# Reading a minibinder interface on D-aminoacyl-tRNA deacylase

The target is an animal D-aminoacyl-tRNA deacylase, from a family of proofreading enzymes that remove mistakenly attached amino acids from tRNA. The site centres on a stretch that runs from a strand into a loop, with a short helical segment nearby. It mixes lysines and histidines with hydrophobic side chains and exposed backbone.

The target sequence: MTSVQARLLLQQCLSAKLMVQPATEDEEAKYVTINRGLIVYICFLQGASMDTVDKMAKAALNTRLSSSDDGKLVSVLDLPGDVLIIPQATLGGNLKGKVMQYHRNIHKEEGANLYHAFVDLCKQTVQGHEKAKNCYVQAGTYGNRQVFSTETNGPFTHLIEF

The starting design, an 88-residue helical minibinder: GSPDFDVTTAEGLKEAFEYYKEKAEEFIEEEVFTPEDKEELQNIKEAAESMLEWLERGGDETDDLFQAAQVVVAYMKEYIDELEKKRQ

This is the structural model for those sequences.
Amino acid sequence: MTSVQARLLLQQCLSAKLMVQPATEDEEAKYVTINRGLIVYICFLQGASMDTVDKMAKAALNTRLSSSDDGKLVSVLDLPGDVLIIPQATLGGNLKGKVMQYHRNIHKEEGANLYHAFVDLCKQTVQGHEKAKNCYVQAGTYGNRQVFSTETNGPFTHLIEF
Amino acid sequence: GSPDFDVTTAEGLKEAFEYYKEKAEEFIEEEVFTPEDKEELQNIKEAAESMLEWLERGGDETDDLFQAAQVVVAYMKEYIDELEKKRQ
Repeated sequence: MTSVQARLLLQQCLSAKLMVQPATEDEEAKYVTINRGLIVYICFLQGASMDTVDKMAKAALNTRLSSSDDGKLVSVLDLPGDVLIIPQATLGGNLKGKVMQYHRNIHKEEGANLYHAFVDLCKQTVQGHEKAKNCYVQAGTYGNRQVFSTETNGPFTHLIEF
Repeated sequence: GSPDFDVTTAEGLKEAFEYYKEKAEEFIEEEVFTPEDKEELQNIKEAAESMLEWLERGGDETDDLFQAAQVVVAYMKEYIDELEKKRQ
């Protein structure tokens, strides 16, 4: 059947902080932060397209995985919560024997284009949503080492393939 | 043992993966190694081929996958060096 074109890993958090630019001799490291919300780890595989991006954004933002204060499961948009997007090429790996293989990962330039499209779509969706329009959408720098920290009350981790 | 490759650069990784691919190909033909060893050597060969393809298509130090390549090559070194001891 159709091969997997992308992977999302979703986690709930109370807060997160992500380095978006490492320190240099002249400048300190730069960070972004989110409050309560959703962490989205994302990897594109060969064959991914803009249709893949649309499906991924809908799944990340509309799936009812966040616990509201009254105990109902709601989407991050209805919570409402912040969104942190972290590119993670290693989600493309497949274990064979004792060694990871990454032969299906998308090529760097195409992957960067789809990543930025995903981030922009998430920002547009959050900004257009009545409940979530004032929530933050933050994203890691594509290609960087993703140095981050988070506090959770249980991450409630979900893997979704496309 | 294995040569000291500069695994902090794309060029050094390329040299390392080429070396471990060649060693895996060589060791697969060796009678002293078990079928289990030969299966893992085939996996190492394939992993090296995929990493070399990634490098050929522009993979480098700025790619998120670069750190994973460093981990993979470290495993290859450990495995190949251990099998080299068994061959002696």

Nothing here is measured in a lab: every structure is predicted, and every effect is judged from the modelled interface. Each mutant carries two swaps and is compared with the incumbent, the best design so far. Swaps are always in the binder, and any residue numbered above 88 belongs to the target.

## The binding face of helices 2 and 3

The first mutant has tyrosine in place of Glu46 and tryptophan in place of Tyr75, and is predicted to be deleterious. In the starting design, Glu46 forms a salt bridge with the target's Lys96, while Tyr75 rests against Lys98 and Val99. The mutant has no reliably modelled binding position, so its contacts are unknown. Losing the charge pair or fitting in a larger ring could each be costly. The starting design stays.

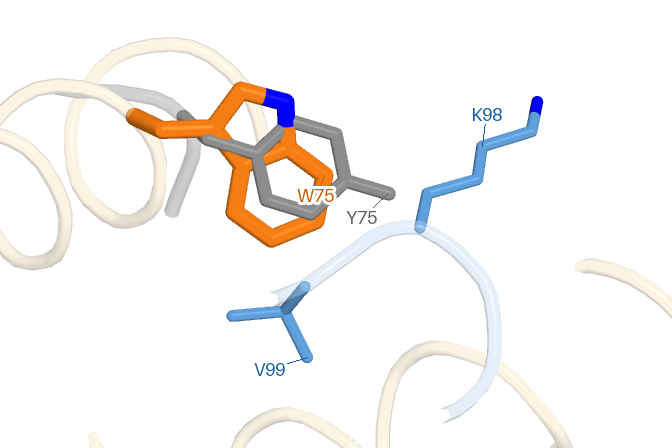
Tryptophan in place of binder Tyr75, near target Lys98 and Val99, with the old side chain gray, the new one orange and target residues blue. These views use one predicted model apiece and draw its polar contacts as dashes; the text follows the consensus of the predictions, so the two can differ.

With leucine in place of Ser50 and arginine in place of Leu65, the predicted effect is neutral. Ser50 touches the target's His103, and leucine reaches Gln101 as well. Leu65 lies against Ala89, Tyr102 and Asn105. Arginine keeps the Tyr102 contact, gives up Ala89, and hydrogen bonds to the backbone of Tyr102 and Asn105. Polar bonds may be making up for lost packing, and neither swap is kept.

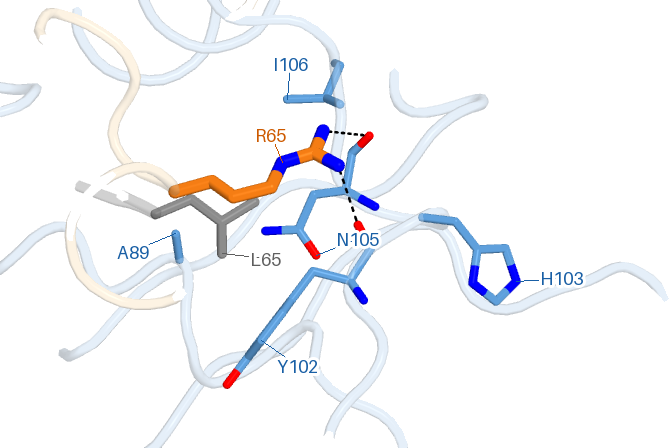
Arginine in place of binder Leu65, with target Ala89, Tyr102, His103, Asn105 and Ile106.

Isoleucine in place of Arg57, together with lysine in place of Leu65, is predicted to be deleterious. Arg57 hydrogen bonds to the target's His107, which an isoleucine side chain cannot do, and lysine brings a charge to the patch around Tyr102. Since arginine at 65 was tolerated in the previous mutant, charge alone is an unconvincing explanation. The modelled complex is too uncertain to say more, and the incumbent stands.

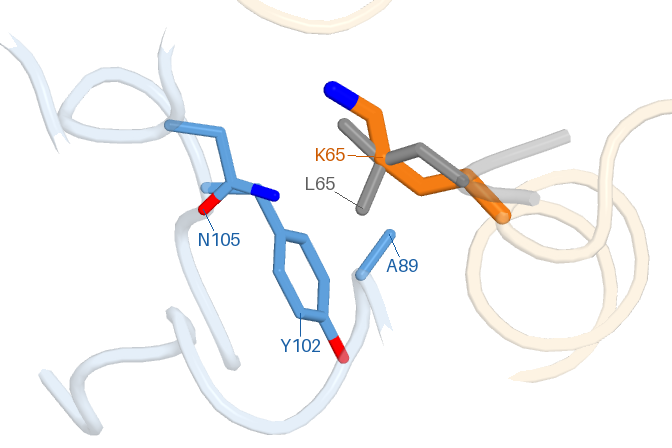
Lysine in place of binder Leu65, beside target Ala89, Tyr102 and Asn105.

Next come glutamate in place of Asn43 and leucine in place of Met51, a deleterious pair in the prediction. The original side chains lean on the target's Lys96 and Tyr102, respectively. An acid beside a lysine looks sensible, and leucine is a mild change, although its branched shape may fit an aromatic ring less readily than flexible methionine. Again no dependable arrangement emerges, so the cause stays open and both swaps are dropped.

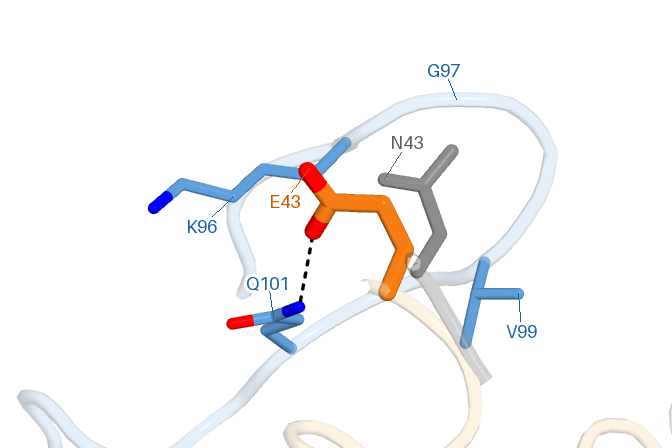
Glutamate in place of binder Asn43, near target Lys96, Gly97, Val99 and Gln101.

## Positions away from the contact surface

Glycine in place of Leu55 and glutamate in place of Lys85 are together predicted to be beneficial. Neither position makes lasting contact with the target, before or after, yet the interface shifts. The binder's Glu46 side chain and Asn43 backbone now hydrogen bond to the target's Gln101, and the Glu46 backbone bonds to His103. Meanwhile, binder Asp63 leaves Lys108. The swaps may alter how the helices settle against the site. This mutant becomes the incumbent.

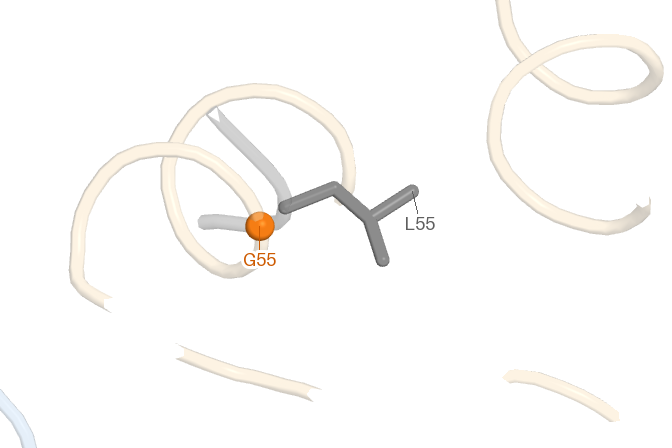
Glycine in place of binder Leu55, with no target residue close enough to draw.

A mutant with lysine in place of Glu29 and glutamate in place of Asp37 is predicted to be beneficial. These positions, in helices 1 and 2, stay clear of the target, and no contacts are gained or lost elsewhere. Glutamate generally suits a helix better than aspartate, but the interface itself offers no explanation. Both swaps carry forward.

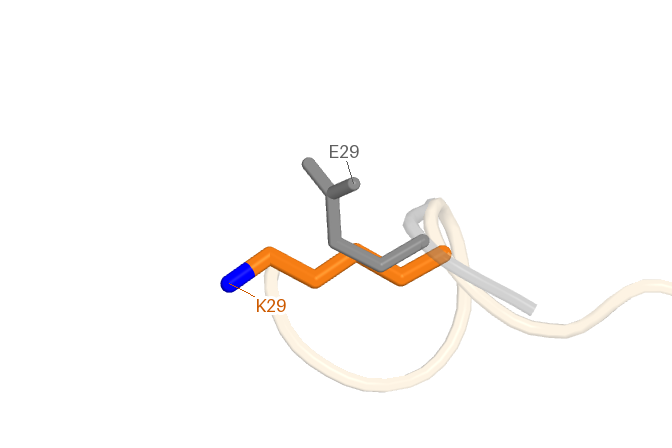
Lysine in place of binder Glu29, too far from the target for any of its residues to appear.

## Along the target's Val99 to His103 stretch

For aspartate in place of Ser50 and leucine in place of Val72, the prediction is strongly deleterious. In the incumbent, Ser50 nestles against the target's Gln101, Tyr102 and His103 and hydrogen bonds to the Tyr102 backbone. Aspartate engages only His103, through packing and a bond to its backbone. Binder Glu53 and Arg57 also lose hydrogen bonds along this stretch, though Arg57 gains one to His107.

Leucine at 72 touches Val99 just as valine does, so suspicion falls more on position 50. Leucine was tolerated there earlier, which suggests that charge matters more than size. The incumbent is unchanged.

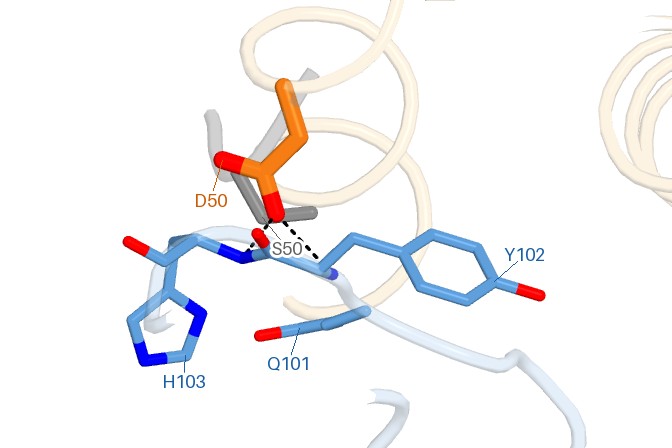
Aspartate in place of binder Ser50, against target Gln101, Tyr102 and His103.

Arginine in place of Glu18, paired with phenylalanine in place of Met76, is predicted to be strongly deleterious. Position 18 remains away from the target, while phenylalanine reaches Val99, which methionine does not steadily touch. However, binder Ala47 moves from Val99 to Gln101, and both Glu46 and Ser50 lose their hold on Gln101. Arg57 gains a bond to His107. The new ring may be nudging helix 2 out of position, so an added hydrophobic contact need not be a gain. Neither swap survives.

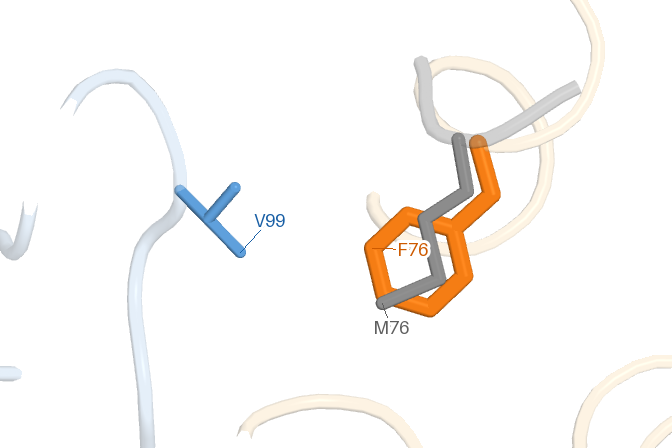
Phenylalanine in place of binder Met76, next to target Val99.

## The Tyr102 patch and the binder's loop

Combining alanine in place of Leu41 with tryptophan in place of Leu65 is predicted to be strongly beneficial. Position 41 has no stable target contact in either form. Leu65 covers the target's Ala89, Thr90, Tyr102 and Asn105, but the tryptophan replacing it makes no persistent contact at all. Instead, the binder's existing Trp54 moves onto Ala89, Tyr102 and Asn105.

A broad indole ring plausibly covers this patch better than leucine. The gain comes despite lost polar links from binder Glu53 to His103, Arg57 to the Tyr102 backbone, and Asp60 to Lys108. Either swap could contribute to the rearrangement, and both enter the new incumbent.

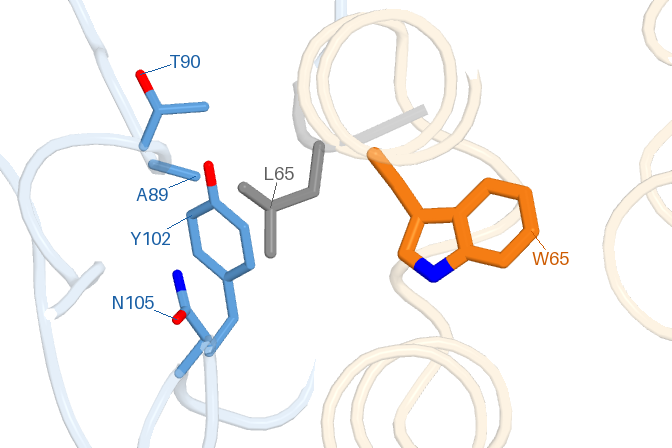
Tryptophan in place of binder Leu65, shown with target Ala89, Thr90, Tyr102 and Asn105.

The mutant with aspartate in place of Thr62 and glutamate in place of Gln67 comes out neutral in the prediction. Position 62 keeps its contacts with the target's Lys108 and Gly143, and adds a salt bridge to Lys108. Position 67 stays on Arg145 and likewise adds a salt bridge. But binder Glu61 and Asp63 lose their own bridges to those same residues, with Asp63 bonding to the Arg145 backbone instead. The new acids appear simply to take over from their neighbours, and they are not retained.

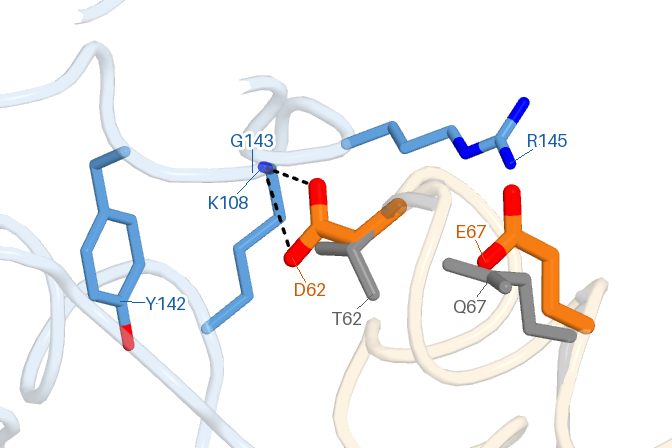
Aspartate in place of binder Thr62 and glutamate in place of Gln67, with target Lys108, Tyr142, Gly143 and Arg145.

Little changes with asparagine in place of Arg57 and aspartate in place of Thr62, which are predicted to be neutral. Arg57 touches the target's Gln46 and His107 and hydrogen bonds to the backbone of His103 and Asn105. The shorter asparagine keeps the His107 contact, adds a hydrogen bond there, and preserves a main-chain bond with Lys108. Asp62 again takes the Lys108 salt bridge from Glu61. Position 57 seems to accept another polar side chain, but the incumbent holds.

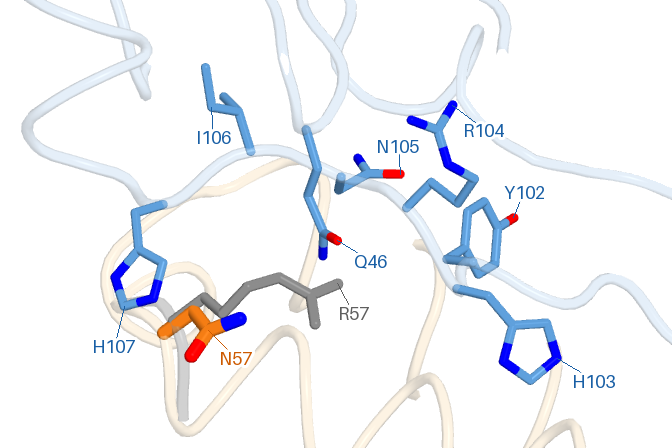
Asparagine in place of binder Arg57, near target Gln46 and the stretch from Tyr102 to His107.

Proline in place of Met51, along with leucine in place of Glu61, is predicted to be strongly deleterious. Met51 sits against the target's Tyr102 and Glu61 pairs with Lys108, whereas neither replacement keeps a steady contact. Binder Ser50 also slips off Gln101, Trp54 leaves Ala89, and Arg57 loses its bond to the His103 backbone. Proline lacks the amide hydrogen a helix needs, so a distorted helix 2 could explain the wider losses, while leucine cannot form a salt bridge. Both are discarded.

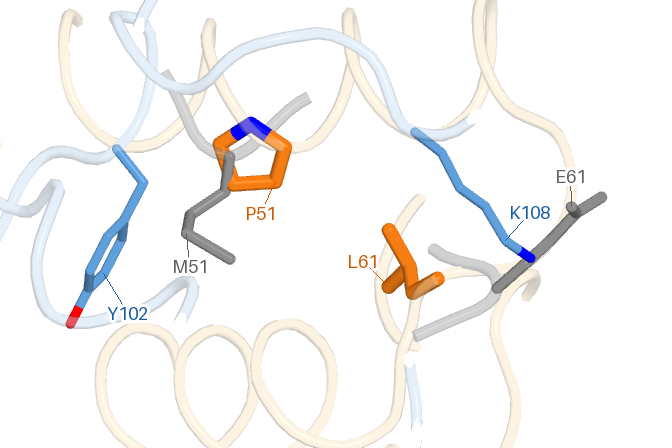
Leucine in place of binder Glu61 and proline in place of Met51, with target Tyr102 and Lys108.

## Hydrogen bonds to Gln101, Lys98 and Ala89

Another mutant carries tyrosine in place of Ile44 and asparagine in place of Glu46, with a strongly deleterious predicted effect. Ile44 only grazes the target's Val99, and tyrosine packs against it more fully. Asn46, however, loses the hydrogen bond to Gln101 and merely brushes that residue and His103, probably because it is shorter.

Farther along, binder Glu61 and Thr62 let go of Lys108, Asp60 and Asp63 pair with it instead, and Arg57 bonds to the Tyr102 backbone. As with Phe76, a new ring at Val99 accompanies a reshuffled interface. The incumbent remains.

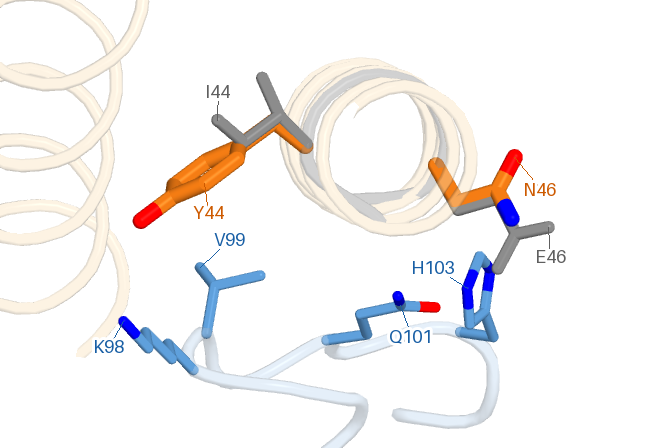
Asparagine in place of binder Glu46 and tyrosine in place of Ile44, near target Lys98, Val99, Gln101 and His103.

Putting aspartate in place of Glu40 and serine in place of Asp64 is predicted to be deleterious. Glu40 hydrogen bonds to the target's Lys98 backbone, while aspartate, with the same charge, makes no sustained contact. Asp64 bonds to the Ala89 backbone and packs against Ala89 and Thr90, which serine only skims. Binder Glu46 also loses its Gln101 bond, although Arg57 gains one to the Tyr102 backbone. Both replacements seem too short for the job, and neither is adopted.

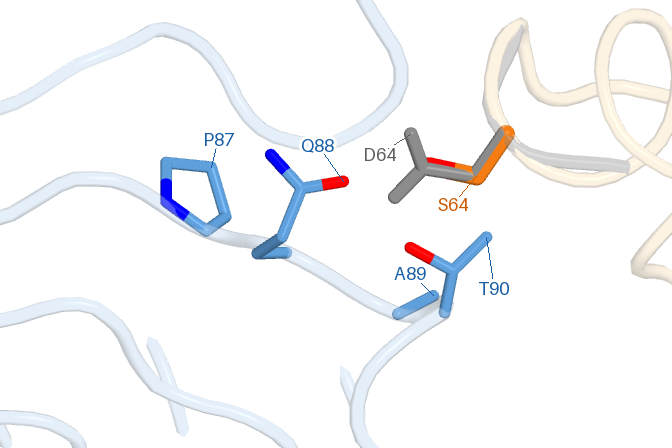
Serine in place of binder Asp64, beside target Pro87, Gln88, Ala89 and Thr90.

With leucine in place of Glu40 and alanine in place of Glu46, the predicted result is deleterious. Leucine touches the target's Lys98, but its side chain cannot hydrogen bond to the backbone there. Alanine scarcely reaches Gln101 and His103. On helix 3, binder Tyr79 gains contact with Lys98 and Val99, while Val72 leaves Val99 and Tyr75 leaves Lys98. The extra packing apparently fails to replace the glutamates' bonds, so the incumbent stays.

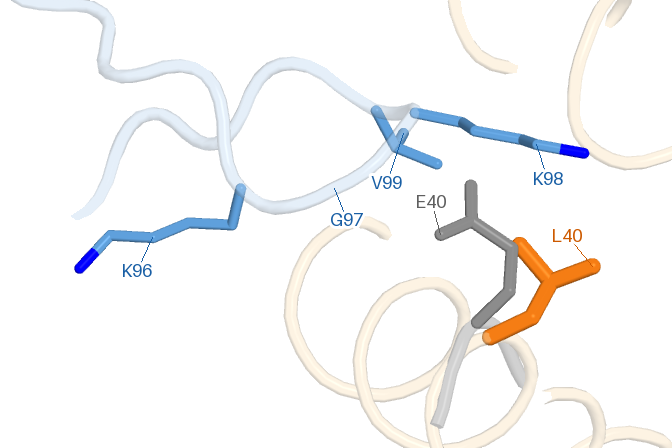
Leucine in place of binder Glu40, alongside target Lys96, Gly97, Lys98 and Val99.

## What the target wants

The best design overall is the mutant that introduced Ala41 and Trp65, and it also inherits Gly55, Glu85, Lys29 and Glu37. It is predicted to be a large improvement on the start, with a confidently modelled interface, although none of these swapped residues steadily touches the target.

Its sequence: GSPDFDVTTAEGLKEAFEYYKEKAEEFIKEEVFTPEEKEEAQNIKEAAESMLEWGERGGDETDDWFQAAQVVVAYMKEYIDELEEKRQ

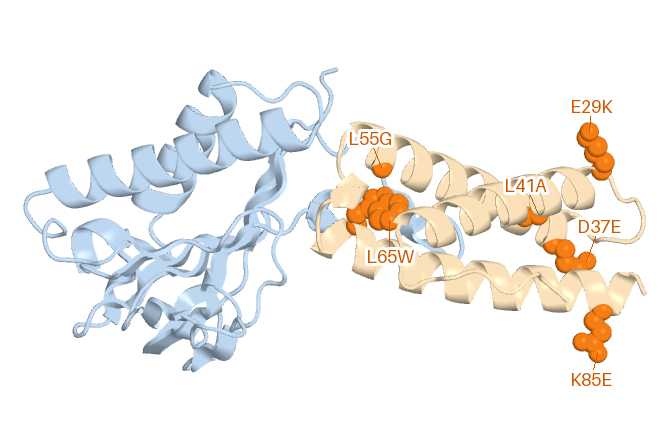
The whole final complex, with the target pale blue, the binder pale orange and side chains that differ from the start as orange spheres.

Because the swaps come in pairs, lessons about single positions are inferences. The predictions favor hydrophobic cover for the target's Tyr102 from binder Met51, Trp54 and Ala68, with Trp54 extending over Ala89 and Asn105. At the target's Val99, they favor the existing fit of Ala47, Val72 and Tyr75 over added aromatic bulk at 44 or 76.

Around that core, the predictions favor well-placed hydrogen bonds: glutamate at 40 for the Lys98 backbone, glutamate at 46 for Gln101, and aspartate at 64 for the Ala89 backbone. Position 50 appears to suit an uncharged residue such as serine, and 57 a polar one such as arginine or asparagine. Binder Glu61 and Asp63 already pair with the target's Lys108 and Arg145, and extra acids nearby bring no predicted gain. The changes to avoid are shortening or removing the hydrogen-bonding acids, putting aspartate at 50, and placing proline in the middle of helix 2.